# Shaping a minibinder against an Emcibacter PAS domain

A phenylalanine on a loop is the only aromatic residue at this site on the target, a PAS domain-containing protein from Emcibacter. Leucines, isoleucines and prolines make up much of the surrounding surface, along with a few charged side chains. All structures and binding effects described here are computed predictions, and experiments might contradict them.

Target sequence: MRETQKLKYTSYRKISDQEVPADHPVRLFADHWRKLRGDRPIPARQDFSPINVPVLLPYLVVLELTETDDGPDLHTRLEGEYMISLTGRSNMGASARHVMEEDGYFARLQEARETLGNGEAQFAEIEALDHKNKTHKLLRGVFPFVLDGDRKGQIFIVVGENGMSL

Starting binder, 83 residues: MTLLERLKALQDRLEAVRAADPGDLEAQFAVIREMVELLKSSDNFDEADEDDLDEFLEALMFSGSPELRRAVIDYYERREADQ

A model of the two together, with the target as the first chain:
């Protein structure tokens, strides 16, 4: 049995970016992401530098779409401390296939393929239980970045409490 | 050893600790604290591999540790002041 993440979604509702309040980490990263993108369909990963948005780094998780002998996978390249506080563990370097329940793995893989394929950021309002079974109402954004063009890329996931303001 | 070589050795230890038990945050933070102290004590700003060092330091800002992130920023500030 895999050792699973301790963040369990109890509801999920897709929202538009207009529903994300100003000063929320998701809004702030969306603004930064659009600036990096400019006129291109998807921004290049090399144009992102953490020194330009240090206040957002706690709320980021970076997953990289990879090809393995067992098929596509997502590897956690970077993980901020807010997510660690929710899950109670560090998944840095971990394979989604190995550490997630099957439904969560396929959901993350589909999410990555959709956003990398169409260049559209995705936004959601979620309720989730953290590793201590405390309920959090969260806003979540997913943003694509390309490494080499084509189908290689990363997704940046931004999560923050509903109603928070940086 | 250079600052970069020392940091890479600590990163290897951190990755090993994380792989052994991703939930053992205490062990992970102990290695991170060693990185923080190394950065705080480093006064050698004339590294031969400065481009590689800078790339590594940027990655450390994503470490999941606000203390390590601050230490990297402070190191950059001290290096700038030494110029």
């Amino acid at each position: 049995m895999r050792e699973t993440q301790k963040l369990k979604y109890t509801s999920y509702r897709k929202i538009s970016d207009q529903e994300v309040p100003a000063d929320h980490p998701v809004r702030l990263f969306a603004d930064h992401w659009r600036k990096l993108r400019g006129d291109r369909p998807i921004p290049a990963r090399q144009d992102f530098s953490p020194i330009n948005v240090p206040v957002l780094l706690p709320y980021l998780v970076v997953l990289e779409l990879t090809e393995t002998d067992d098929g596509p996978d997502l590897h956690t390249r970077l993980e901020g401390e807010y997510m660690i506080s929710l899950t109670g563990r560090s998944n840095m370097g971990a394979s989604a296939r190995h550490v997630m329940e099957e439904d969560g793995y396929f959901a993350r893989l589909q999410e990555a393929r959709e956003t990398l394929g169409n260049g559209e950021a995705q936004f959601a309002e979620i309720e989730a239980l953290d590793h201590k079974n405390k309920t959090h109402k969260l806003l979540r954004g997913v943003f694509p970045f390309v490494l080499d063009g084509d189908r290689k890329g990363q997704i940046f996931i931004v999560v923050g409490e509903n109603g928070m303001s940086l | 050893m250079t600052l970069l070589e020392r940091l890479k050795a600590l990163q290897d230890r951190l990755e090993a600790v994380r792989a052994a038990d991703p939930g053992d945050l205490e062990a992970q933070f102990a290695v991170i604290r060693e990185m923080v102290e190394l950065l705080k004590s480093s006064d050698n700003f004339d590294e031969a591999d400065e481009d590689d060092l800078d790339e590594f330091l940027e990655a450390l800002m994503f470490s999941g540790s606000p203390e390590l992130r601050r230490a990297v920023i402070d190191y950059y500030e001290r290096r700038e002041a030494d110029q």

At the start, binder M61 and F62, on helix 3, lie against the hydrophobic surface, with F62 reaching that phenylalanine, target F48. Binder R69, on helix 4, forms a salt bridge with target E81. Binder R18, P22 and L25 meet a patch made of target I84, R89, S90 and M92.

Each round mutates the reference, meaning the best design so far. Mutations always refer to the binder.

## Round 1: A59I

Binder A59, on helix 3, only grazes target L78. With isoleucine there, predicted affinity rises, and this design becomes the reference.

I59 lightly touches both L78 and M92 of the target. The larger hydrocarbon side chain probably starts to cover a greasy surface that alanine is too short to reach.

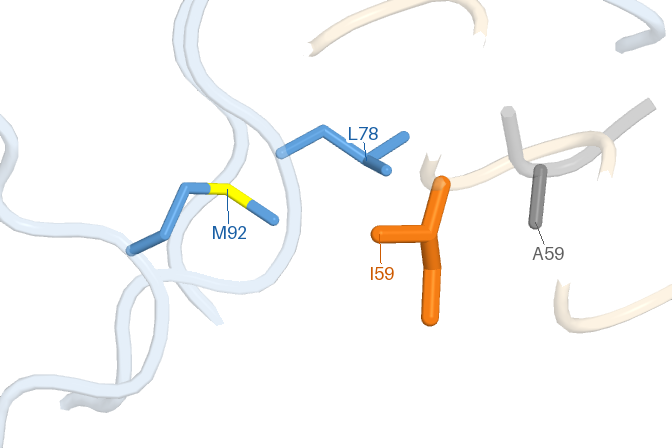
A59I beside target L78 and M92, with the old side chain in gray, the new one in orange and target residues in blue. The close-ups each come from a single predicted structure, whose polar contacts are dashed; the text goes by what most predictions agree on, which may be fewer bonds.

## Round 2: E58F

Binder E58, also on helix 3, rests against target P50. Replacing it with phenylalanine leaves predicted binding essentially unchanged, so the reference stays.

F58 rests on the same proline. Elsewhere, binder I73 picks up target P54 while binder P22 leaves target R89. Aromatic rings often stack well on proline, but this one seems to offer little beyond what glutamate already supplies.

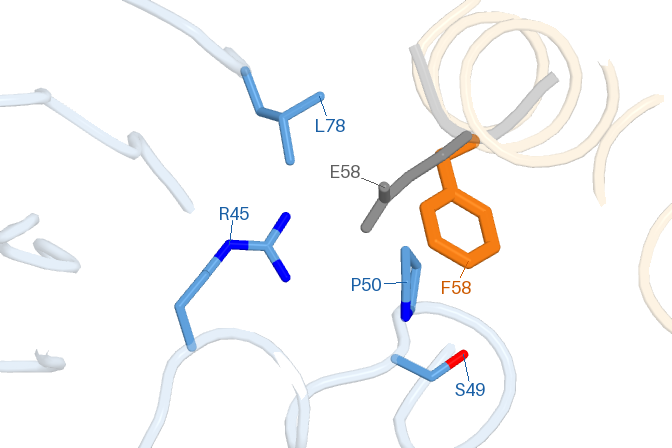
E58F with target R45, S49, P50 and L78.

## Round 3: F29K, F45Y and F62I

Binder F29, on helix 2, and F45, in a loop, have no lasting contact with the target. Binder F62 lies against target P50, L57, L60, L78 and E79. Together the three mutations reduce predicted binding, and none is kept.

K29 and Y45 stay clear of the target. I62 holds on to target P50, L57 and L78 but loses L60 and E79. Binder S63 gains a hydrogen bond to the backbone of target E79, among other adjustments. Isoleucine's shorter reach is a plausible cause of the decline, although a combined change cannot establish that.

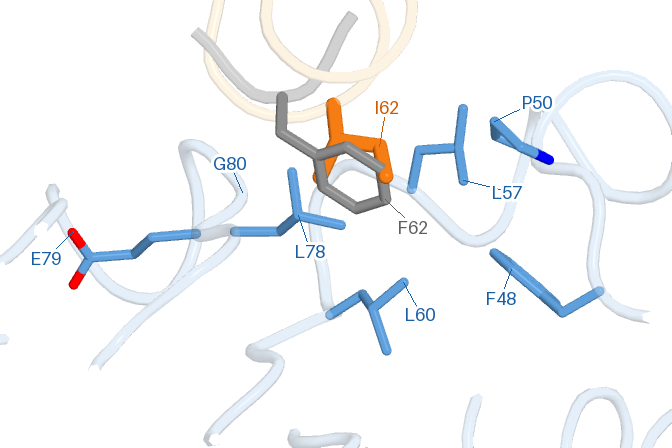
F62I among target F48, P50, L57, L60, L78, E79 and G80.

## Round 4: E58W

Tryptophan now replaces binder E58, the glutamate lying on target P50. Predicted affinity holds about level, and the reference keeps E58.

W58 again covers P50, and nearby binder F62 adds a contact with target G80. Neither aromatic replacement finds a new partner of its own, which suggests that position 58 has room for bulk but little use for it.

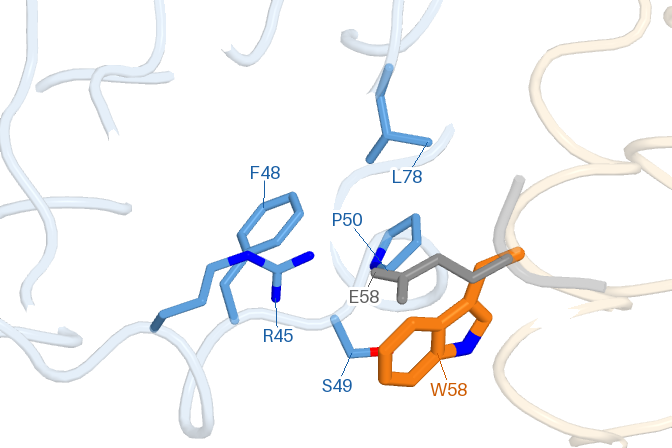
E58W near target R45, F48, S49, P50 and L78.

## Round 5: G64H

Binder G64 sits in the loop between helices 3 and 4, brushing target E79, E81 and I84. Histidine here is expected to hurt binding and is not adopted.

H64 settles against target I84, so a firmer contact accompanies a poorer prediction. Glycine can adopt backbone angles that strain other residues and can fit into tight spaces. This loop may rely on either property.

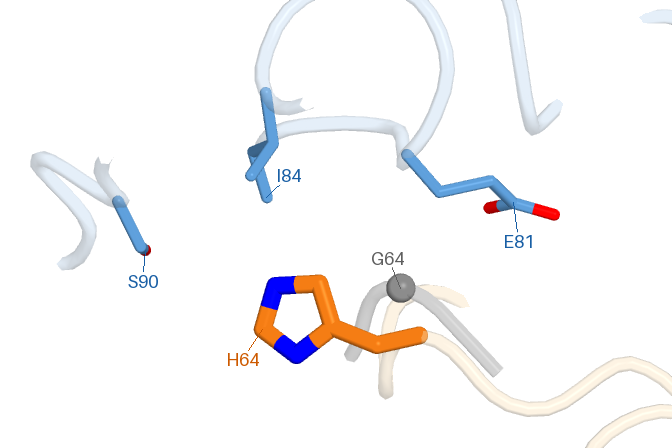
G64H with target E81, I84 and S90.

## Round 6: M61Q

Binder M61, on helix 3, nestles among target P50, I51 and L57. With glutamine in its place, predicted affinity falls sharply, and the mutation is dropped.

The variant has no reliably predicted binding position, so its contacts cannot be read. Glutamine is close to methionine in size but ends in a polar amide. Burying that group among hydrocarbon side chains would probably cost it hydrogen bonds to water and offer none in return.

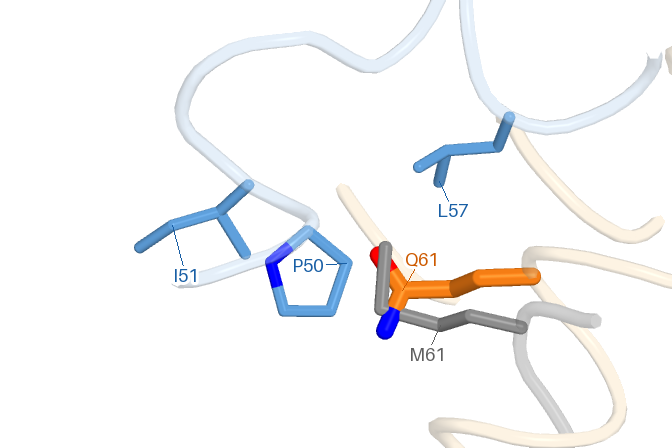
M61Q alongside target P50, I51 and L57.

## Round 7: F62Q

This mutation removes the ring that binder F62 sets against target P50, L57, L60, L78 and E79. The result is far inferior by the score, and the reference stands.

Again the binder cannot be placed with confidence. The leucine-lined pocket probably needs a large nonpolar occupant, and glutamine is both smaller and more polar than phenylalanine.

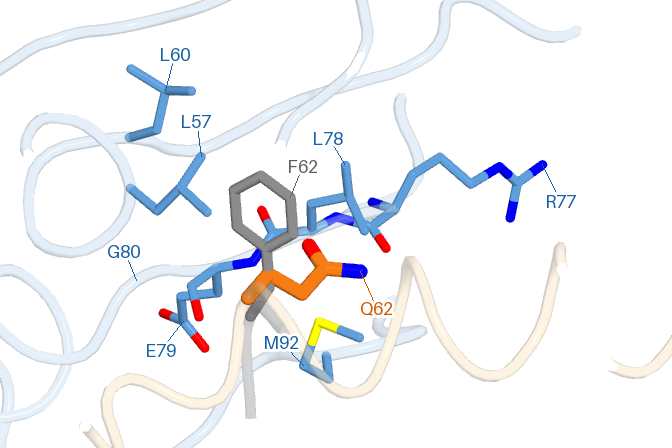
F62Q, overlaid on the reference's pose, with target L57, L60, R77, L78, E79, G80 and M92.

## Round 8: R69S

Binder R69 lies across target L57 and P58 and pairs its charge with target E81. Predicted affinity decreases with serine, so arginine stays.

S69 keeps only a faint contact with target L57. Arginine appears to do two jobs, covering hydrophobic surface with its long stem and forming a salt bridge with its tip. Serine removes both, so their shares cannot be separated.

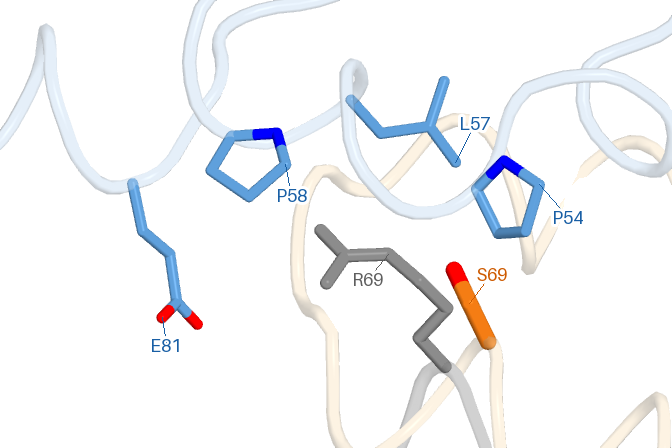
R69S with target P54, L57, P58 and E81.

## Round 9: G64L

Leucine replaces binder G64, the loop residue that skims target E79, E81 and I84. Predicted binding is reduced, and the glycine is retained.

Like histidine, L64 leans on target I84, and here binder P22 also loses target R89. A polar ring and a hydrocarbon branch both fare worse, which points to size or backbone geometry as the likely constraint.

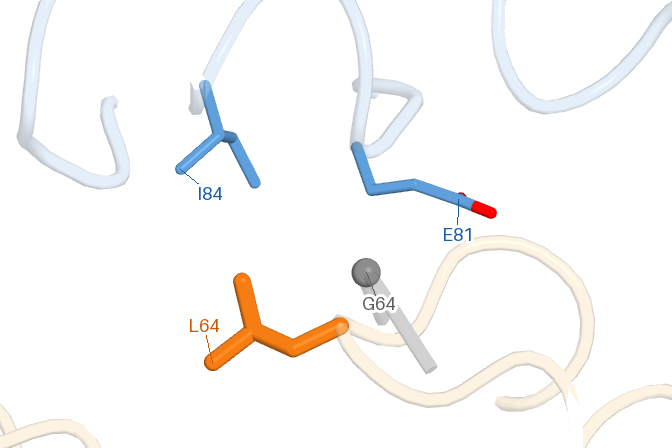
G64L next to target E81 and I84.

## Round 10: S65T

Binder S65, in the same loop, makes only glancing contact with target E81. Threonine brings a large rise in predicted affinity and joins I59 in the new reference.

T65 itself touches E81 just as lightly, and the contact changes lie elsewhere. Binder E58 gains target L78, I59 sits more firmly on target M92, and F62 reaches target V62. Meanwhile binder F62 releases target P50, R69 releases target L57, and P22 releases target R89. Threonine's branched side chain may restrict the loop and seat helix 3 better against the target's strands, an indirect effect that remains an inference.

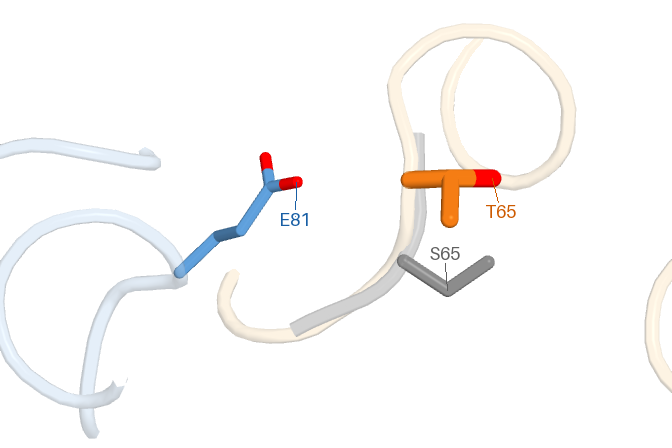
S65T beside target E81.

## Round 11: E80Y

Binder E80, on helix 4, has no consistent partner on the target. Tyrosine makes no appreciable difference to predicted binding, and the reference is left as it is.

Y80 does reach target I51. That added hydrophobic contact seems too peripheral to matter by itself.

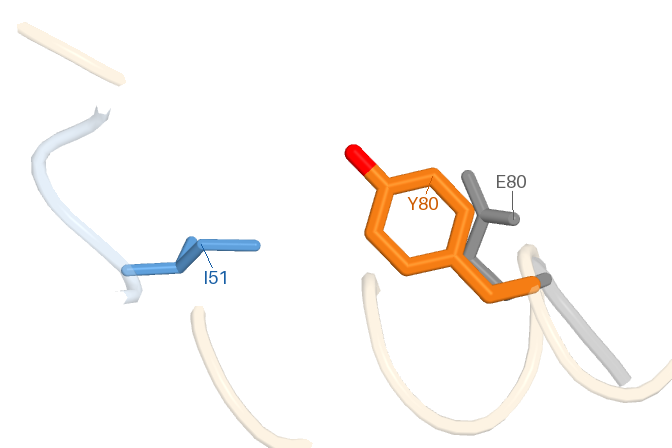
E80Y with target I51.

## Round 12: E58I, F62M and T65Y

In the current reference, binder E58 forms a salt bridge with target R45 and lies on target P50 and L78. Binder F62 contacts target F48, L57, L60, V62, L78, E79 and G80, and its backbone hydrogen-bonds to that of target E81. Binder T65 grazes E81. Changing all three lowers predicted affinity steeply, and the set is discarded.

No dependable model of the complex emerges. The mutations remove a charge pair, take the ring out of the pocket and add bulk to the loop. Any of these could contribute.

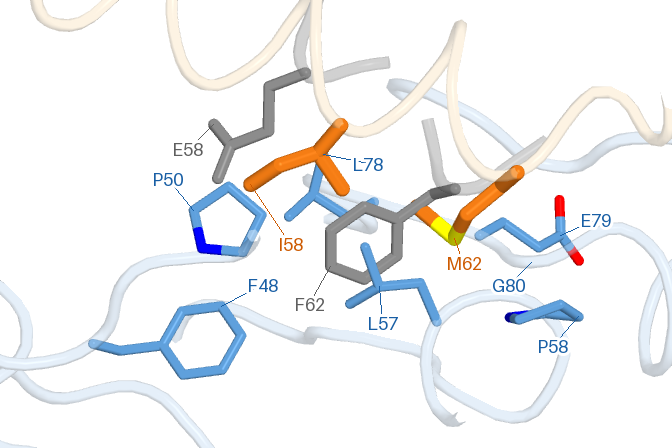
F62M and E58I with target F48, P50, L57, P58, L78, E79 and G80.

## Round 13: F29K, P66E and E80Y

Binder F29 and E80 make no regular target contact, while P66, at the start of helix 4, just brushes target E81. Predicted binding is improved, and all three mutations enter the reference.

K29 remains away from the target, E66 only brushes target E81, and Y80 lies on target I51. These contacts do not explain the gain, since E80Y alone made little difference on the same reference. K29, E66 or the combination could be responsible.

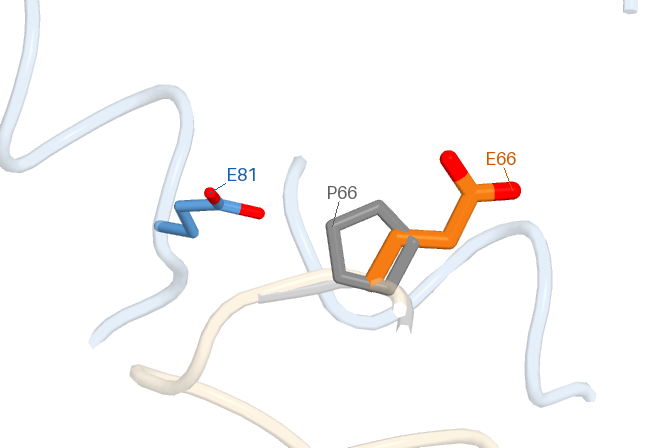
P66E near target E81.

## Round 14: E66D

Binder E66, in slight contact with target E81, is shortened to aspartate. Predicted affinity falls, so glutamate is kept.

D66 brings its negative charge close to that of target E81, and binder M61 loses target I51. Glutamate carries the same charge, so placement is the likely difference: its longer side chain may let the carboxylate turn away.

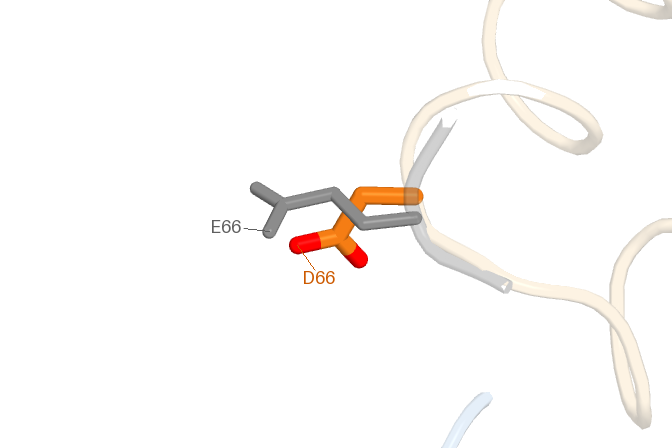
E66D, with no target residue close enough to be drawn.

## Round 15: F62M

Binder F62 fills the pocket formed by target F48, L57, L60, V62, L78 and E79, with a backbone hydrogen bond to target E81. Methionine alone causes a large decrease in predicted affinity and is rejected.

The binder shifts position. M62 touches target F48, P50, L60 and L78 but lacks L57, V62, E79 and the hydrogen bond. Binder E58, I59 and I73 lose target L78, M92 and P54 respectively, while R18 regains target S90 and M92.

Hydrophobicity alone appears insufficient here, and the pocket probably favors a broad, rigid ring. That fits the glutamine and isoleucine variants too, and could account for much of the loss in round 12.

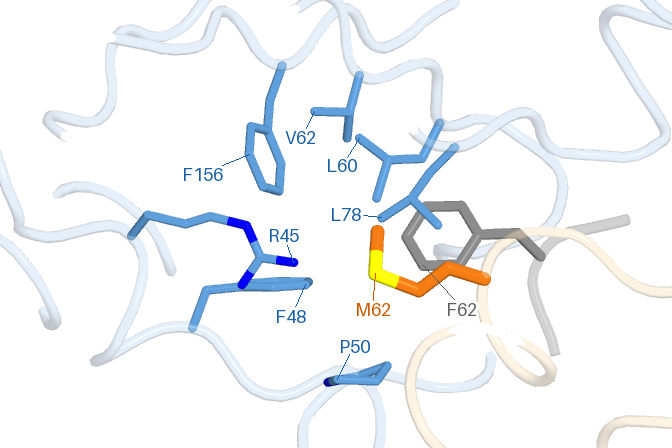
F62M among target R45, F48, P50, L60, V62, L78 and F156.

## What this target wants

The best design is the reference from round 13, carrying F29K, A59I, S65T, P66E and E80Y. Its predicted binding is far better than the starting binder's, and its interface is modelled with confidence.

Final sequence: MTLLERLKALQDRLEAVRAADPGDLEAQKAVIREMVELLKSSDNFDEADEDDLDEFLEILMFSGTEELRRAVIDYYERRYADQ

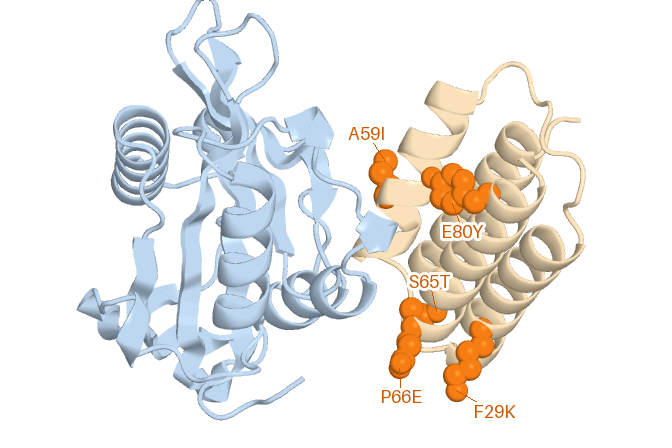
The final complex, with the target in pale blue, the binder in pale orange and side chains that differ from the start as orange spheres.

The predictions favor a hydrophobic center on binder helix 3: phenylalanine at 62 for the pocket around target F48, L60 and L78, methionine at 61 against target P50 and I51, and isoleucine at 59 over target L78 and M92. On helix 4 they favor arginine at 69, which pairs with target E81 and lies on target P54 and P58. In the connecting loop they prefer glycine at 64 and threonine at 65, although neither makes much direct contact.

Binder E58 pairs with target R45 in the final model, but aromatic replacements were neutral on an earlier reference. Binder I73 and Y80 extend the interface to target P54 and I51, with no predicted benefit from Y80 alone.

The predictions argue against a polar side chain at binder position 61, losing the ring at 62, adding bulk at 64, shortening the arginine at 69, and placing aspartate at 66, where its charge sits close to target E81.